Designing a nanobody against ribosomal protein uS17c

The target is small ribosomal subunit protein uS17c from Fungi incertae sedis.

Target sequence: MRQNLVGMVVSTAMQKTVKVKVPRLKVHKLTQKEMLSHKNYLAHDESGSCILGDIVRIQACRPLSKKKHFSVAEVMKKARTYTDPETGKILQ

Starting nanobody, numbered sequentially along the chain: EVQLQESGGGLVQAGGSLRLSCAASGSTSNIFYYGWYRQAPGKQREVVAVILVNGMTLYVDSVKGRFTISRDNAKNTVYLQMNSLKPEDTAVYYCNVQYFLRPDEQEWGKGTLVTVSS

Modelled complex:
């Protein structure tokens, strides 16, 4: 029932909000061919745990703002990270 | 960077099957998804199928139910199983990778010819 989209986190700059790039097939009006395009969605990230490169499922929800109608429902694949041995910081 | 090498093309009669392979070598850590595209003579290159690194797939309507994209992570190889082939499937098939950290960058293979005779 609720719309689900799968894409990759491409920005975590906003508080509790991620930008998710979703690949999709769109029919080009002139050629009438399906073409691969991308659309960015804002999705709520309550835990704040998403990082760049995560593959996530976002699910339609009641609007949290005028532009935020999705939330992160699942992290399907975590981006690879590593820990800097000198500082202990988690790097990507 | 990733280098892509397709194989498995050939001549096949309508109704037949072929399996294309795309071996990926080099660094694969920045890949968002792999794709198969095709270009028929005199036509523009068009997408056929896409597989994201988590395994999710997308197909154009003209191949749904006939083609299956899959990936073997251990071999860094992407496959396109093509069943119930039609003459309109005749094209050069290209393997493609889309990177995520360099959002407008892609890599392409050299292509493999598939000819479907009636």
């Amino acid at each position: 029932m609720r719309q689900n989209l799968v894409g990759m986190v491409v920005s975590t700059a906003m508080q509790k909000t991620v930008k998710v790039k979703v690949p999709r097939l769109k029919v080009h009006k002139l050629t009438q061919k399906e073409m691969l395009s991308h659309k960015n969605y804002l999705a709520h990230d309550e835990s704040g745990s998403c990082i760049l490169g995560d593959i996530v499922r976002i699910q339609a929800c009641r609007p949290l703002s005028k532009k935020k109608h999705f939330s992160v429902a699942e992290v399907m694949k975590k981006a690879r990270t590593y820990t800097d041995p000198e500082t202990g910081k988690i790097l990507q | 960077e990733v280098q892509l090498q397709e194989s498995g093309g050939g001549l096949v009669q309508a109704g037949g099957s072929l399996r294309l392979s795309c071996a990926a070598s080099g660094s694969t850590s920045n890949i968002f998804y792999y794709g198969w595209y095709r270009q028929a003579p005199g036509k523009q290159r068009e997408v056929v199928a896409v597989i994201l690194v988590n395994g999710m797939t997308l197909y154009v309507d003209s191949v749904k139910g006939r083609f299956t994209i899959s990936r073997d992570n251990a071999k860094n190889t992407v496959y396109l199983q093509m069943n119930s082939l039609k003459p309109e499937d005749t094209a050069v098939y290209y393997c493609n990778v889309q990177y995520f950290l360099r959002p407008d960058e892609q890599e392409w293979g050299k292509g493999t010819l598939v000819t479907v005779s009636s």

Every structure here is predicted, and every binding outcome is inferred from those structures rather than measured.

Round 1. Is binding better after the nanobody replacement L52A, or not? Prediction: Not. It is far worse. Leu52 in CDR2 rests against target Pro23, and with alanine the nanobody has no reliable placement. A methyl group is probably too short to cover this nonpolar spot. The starting design remains the parent sequence, which changes only when a round improves on it.

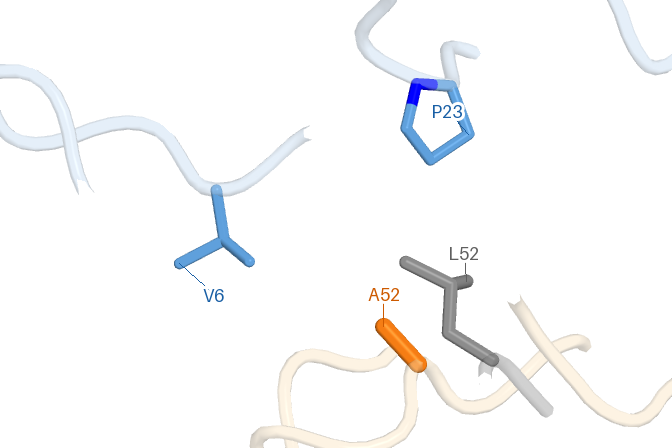
L52A near target Val6 and Pro23, with the old side chain gray, the new one orange and target residues blue. Dashes in these pictures mark polar contacts in a single prediction; the discussion ignores those that don't recur across predictions.

Round 2. Would swapping the parent sequence for F32Y+V53Q+Q98D improve our hit? Prediction: No, a large setback. Phe32 in CDR1 covers target Met8, Lys21, Pro23 and Ile55, Val53 in CDR2 meets target Ile55 and Lys77, and Gln98 in CDR3 grazes target His38. The variant cannot be placed with confidence. Polar groups may suit this greasy patch poorly, though no single replacement can be blamed.

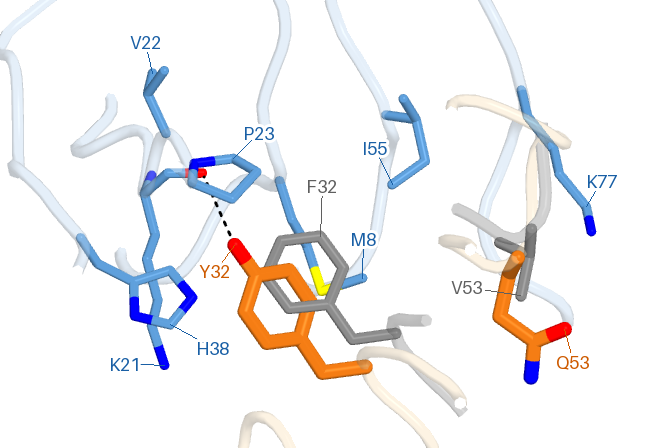
F32Y+V53Q near target Met8, Pro23, Ile55 and Lys77.

Round 3. Does F32L+L52I+N54Y+F100M improve complementarity at the interface? Prediction: No, binding worsens greatly. Leu32 keeps only target Met8 among the former ring's partners. Ile52 adds target Val6, but positions 53 and 54 in CDR2 lose target Ile55. In CDR3, Met100 trades target Gly53 for Ile55. Hydrophobic character alone seems insufficient without a matching shape.

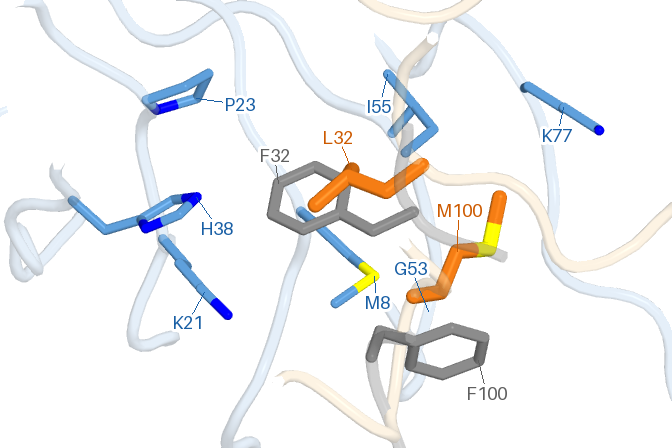
F32L+F100M near target Met8, Pro23, Gly53 and Ile55.

Round 4. Is binding better after F32I+Y33Q+V50L+V53A? Prediction: No, it is much worse. In the parent sequence, Tyr33 hydrogen-bonds to target His38 and joins Val50 of CDR2 against target Leu36. The variant has no convincing bound arrangement. Removing both neighbouring CDR1 rings is a plausible cause, but the CDR2 changes may contribute.

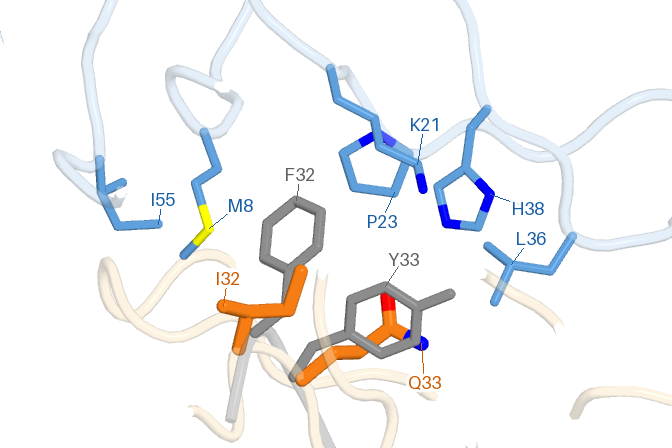
F32I+Y33Q overlaid on the parent's pose, near target Met8, Pro23, Leu36 and His38.

Round 5. Would adopting F32Q improve our hit? Prediction: No, a major setback. This replacement alone leaves the binding position uncertain. Flexible, polar glutamine presumably cannot reproduce the broad face that Phe32 presents to target Met8, Pro23 and Ile55.

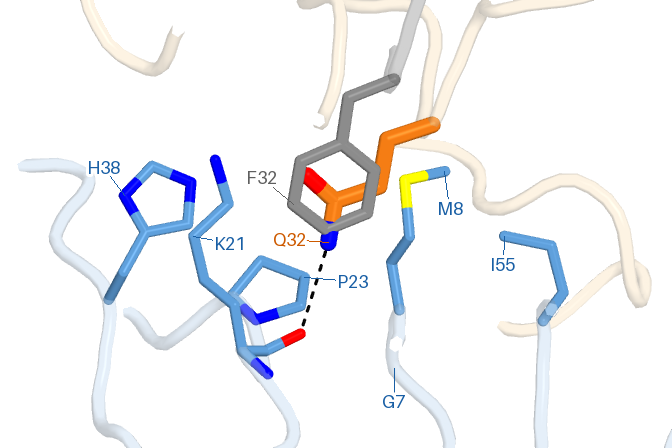
F32Q near target Met8, Lys21, Pro23 and Ile55.

Round 6. Does L58R+Y59R+F100D improve the fit to the target? Prediction: No, binding worsens sharply. In CDR2, position 58 moves from target Pro23 to Leu25, while position 59 stays marginal. Asp100 keeps target Met8 but loses Gly53. Shielding a carboxylate from water beside methionine is probably costly, although the arginines may also matter.

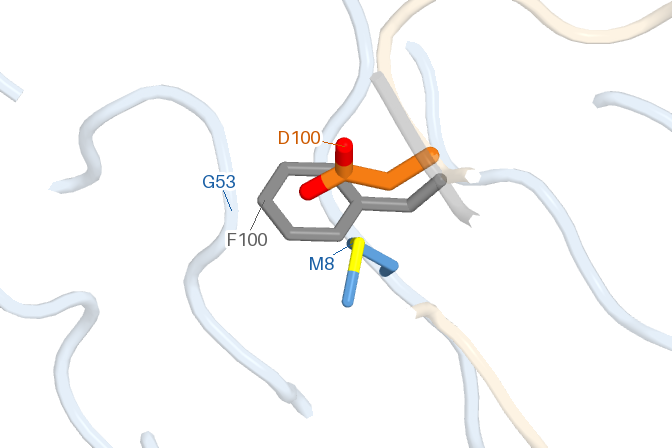
F100D near target Met8 and Gly53.

Round 7. Is binding better after L52R+N54D+F100D, or not? Prediction: Not. It is far worse. Charges replace side chains lying against target Pro23, Ile55 and Met8, respectively, and no dependable complex emerges. Target Lys77 is near position 54, but any attraction to aspartate apparently cannot offset the disrupted packing.

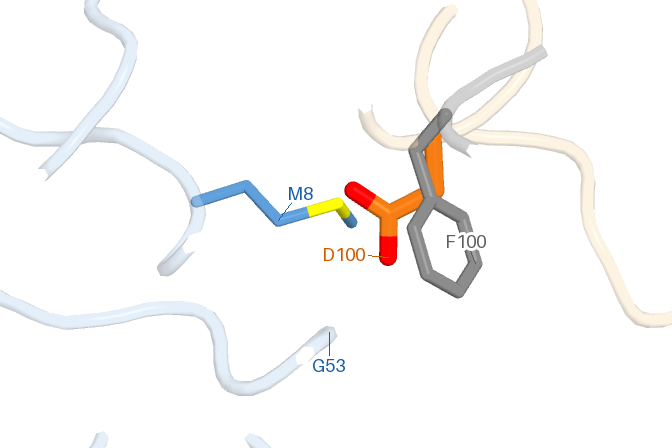
F100D overlaid on the parent's pose, near target Met8 and Gly53.

Round 8. Would swapping the parent sequence for R102L improve our hit? Prediction: Yes, an improvement. Neither arginine nor leucine at this CDR3 position touches the target consistently, so the contacts do not explain the gain. R102L is carried forward.

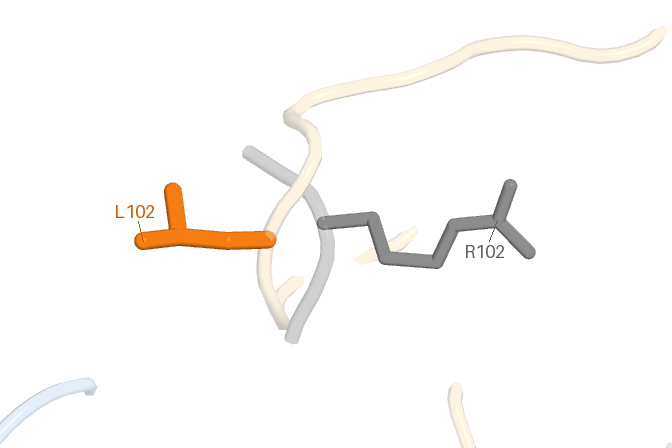
R102L with the parent overlaid on the variant's pose and no target residue close enough to draw.

Round 9. Does V53P+F100I+L101S improve complementarity? Prediction: Yes, binding improves. The nanobody shifts, and Ile100 keeps target Met8 and Gly53 while adding Ile55 and Lys77. Pro53 exchanges target Lys77 for Val6, Ser101 makes only glancing contact, and Ser29 in CDR1 gains a backbone hydrogen bond with target Lys77. Some packing is lost, including Phe32 against target Lys21. Better nonpolar coverage may explain the result, but the credit cannot be divided. All three replacements enter the parent sequence.

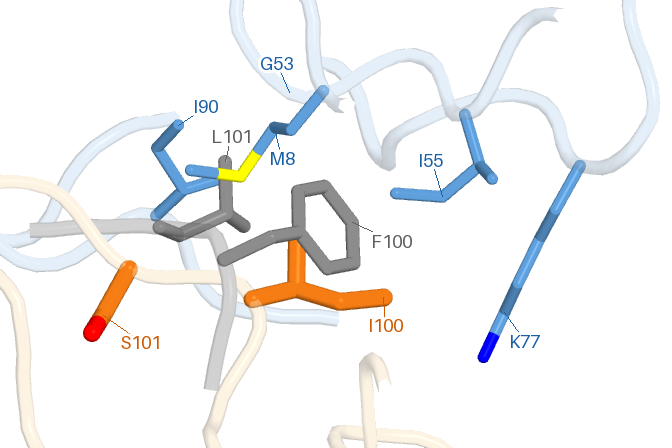
F100I+L101S near target Met8, Gly53, Ile55 and Lys77, with the parent overlaid on the variant's pose.

Round 10. Is binding better after Q98E? Prediction: Not better; about unchanged. Gln98 only brushes target His38, whereas Glu98 forms a salt bridge with target Lys21. The attraction may merely repay the cost of stripping water from both charges. The parent sequence stays.

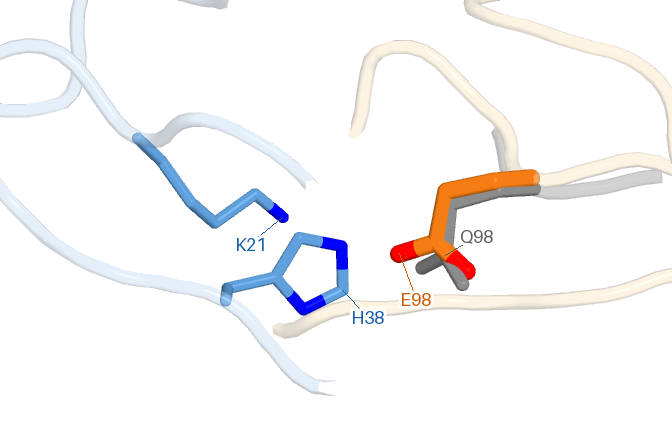
Q98E near target Lys21 and His38.

Round 11. Would switching to M56T improve our hit? Prediction: No, it is a lateral change. Met56 in CDR2 scarcely reaches target Asn4, and threonine has no lasting contact, suggesting a peripheral position. Leu102 loses its contact with target Met8 at little apparent cost. Met56 is retained.

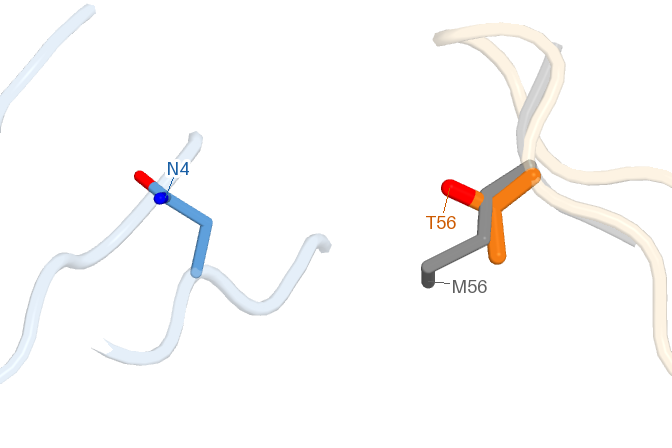
M56T near target Asn4.

Round 12. Does S29D+L58N+I100V+S101N improve the interface? Prediction: No, binding worsens greatly. Asp29 preserves the backbone bond and Asn101 remains marginal, but Asn58 loses target Arg24 and the shorter Val100 loses target Gly53 and Lys77. Leu102 also leaves target Met8 and Ile90, and Glu105 loses a salt bridge to target Lys89. Thinner packing at several places probably adds up.

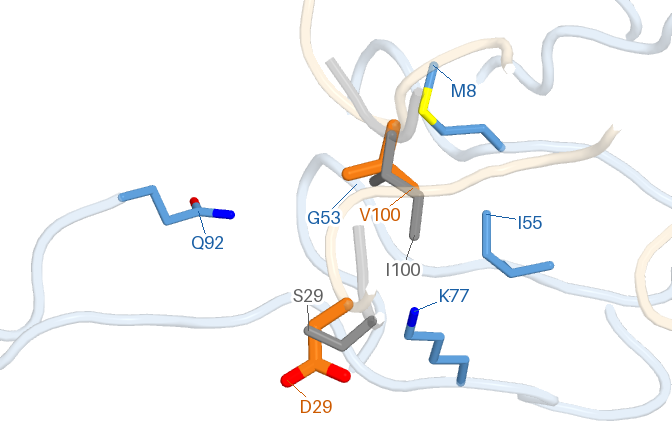
S29D+I100V near target Met8, Gly53, Ile55 and Lys77.

Round 13. Is binding better after F32D+Y59E+P103Q, or not? Prediction: Not. It is much worse. Asp32 forms a salt bridge with target Lys77 but gives up the ring's packing against target Gly7, Met8, Pro23 and Ile55. Positions 59 and 103 make little or no contact either way. New hydrogen bonds appear in CDR1, yet polar gains seem unable to replace the hydrophobic centre.

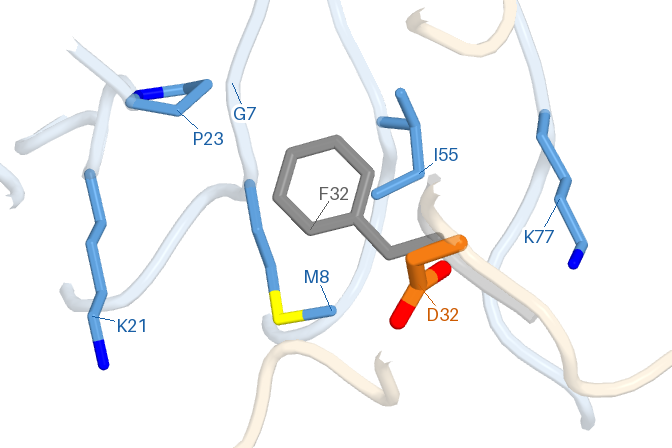
F32D near target Gly7, Met8, Pro23, Ile55 and Lys77.

Round 14. Would swapping the parent sequence for I31G improve our hit? Prediction: No, a large setback. Ile31 in CDR1 only skims target Lys77, and glycine makes no stable contact. Although Leu52 gains target Val6, nanobody Val47, Pro53 and Leu58 lose target Leu25, Val6 and Arg24, respectively. Ile31 may support the loop's shape, which flexible glycine would loosen.

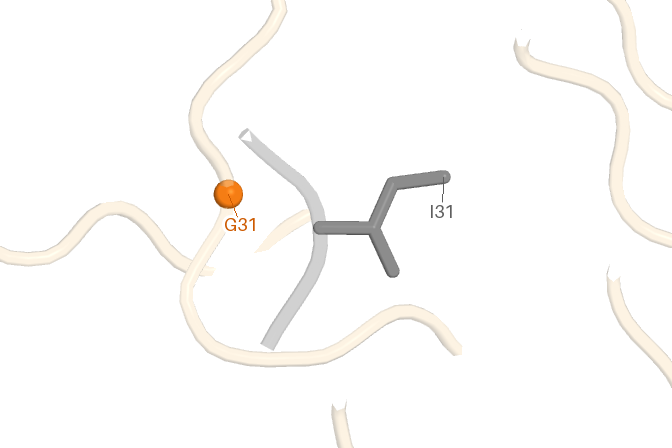
I31G, with no target residue near enough to show.

Round 15. Does S29D+N54G+Q98E+P103D improve complementarity? Prediction: Yes, binding improves. Asp29 keeps its backbone bond and adds a salt bridge to target Arg80. Glu98 pairs with target Lys21 and hydrogen-bonds to target His38. Gly54 gives up close packing against target Val6 and Met76, Leu52 picks up that valine, and position 103 remains out of steady contact. Charge matching plausibly helps, but Q98E alone is neutral and S29D also appears in round 12's setback, so the gain belongs to the combination. All four are carried forward.

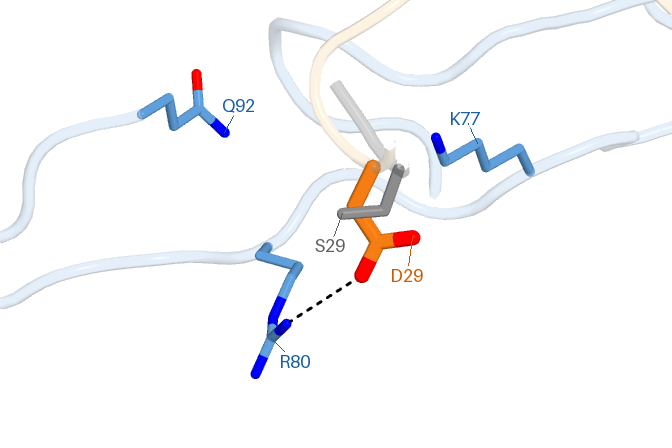
S29D near target Lys77, Arg80 and Gln92.

Round 16. Is binding better after L102V? Prediction: Not better; essentially the same. Leu102 now lies against target Val10, whereas valine only grazes target Met8, Val10 and Lys21. A new hydrogen bond from Asp104 to target His38 may compensate. Leu102 stays.

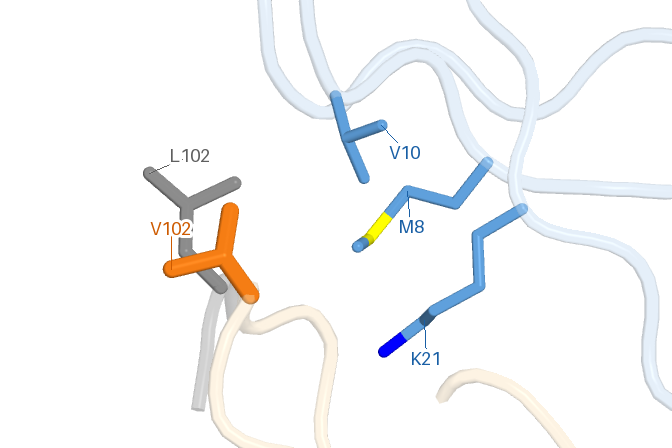
L102V near target Met8, Val10 and Lys21.

Round 17. Would adopting S101T improve our hit? Prediction: No, a sideways move. Both residues make a backbone hydrogen bond with target Lys21. Threonine also touches target Lys89, apparently adding little, and the parent sequence is kept.

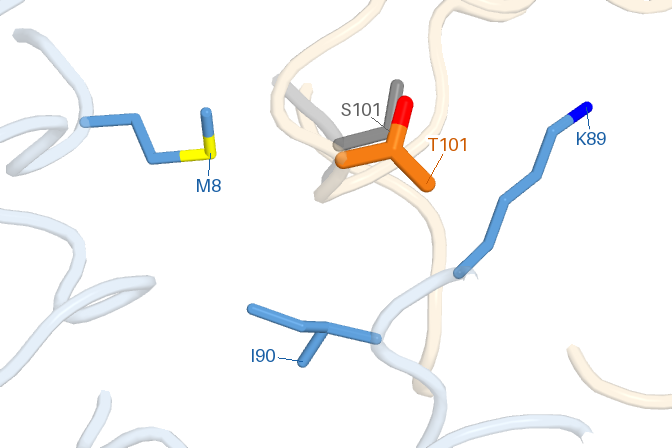
S101T near target Met8, Lys89 and Ile90.

The best design carries S29D+V53P+N54G+Q98E+F100I+L101S+R102L+P103D, from rounds 8, 9 and 15. It is predicted to bind far better than the starting nanobody, with a confidently modelled interface.

Final sequence: EVQLQESGGGLVQAGGSLRLSCAASGSTDNIFYYGWYRQAPGKQREVVAVILPGGMTLYVDSVKGRFTISRDNAKNTVYLQMNSLKPEDTAVYYCNVEYISLDDEQEWGKGTLVTVSS

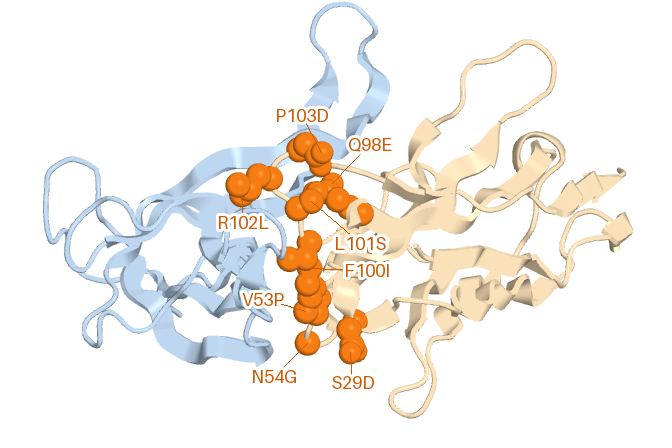
The whole final complex, with the target pale blue, the nanobody pale orange and side chains that differ from the start as orange spheres.

The predictions favor close nonpolar coverage of target Val6, Met8, Pro23 and Ile55. On the nanobody, single replacements give the clearest support to an aromatic Phe32 and a full-sized Leu52, while Pro53 and Ile100 are supported as part of a group. Alongside them, Tyr33 and Val50 cover target Leu36, and Val47 and Leu58 cover target Leu25.

Around this centre, the favored design places acidic Asp29 by target Arg80, and Glu98 and Asp104 by target Lys21 and His38, although an added salt bridge alone need not help. Leucine is preferred to arginine at nanobody position 102, where valine also serves, and positions 56 and 101 tolerate threonine. The predictions disfavor charged or polar replacements in the hydrophobic centre, trimming Leu52 to alanine, and glycine at position 31, where a side chain appears to matter despite making little contact.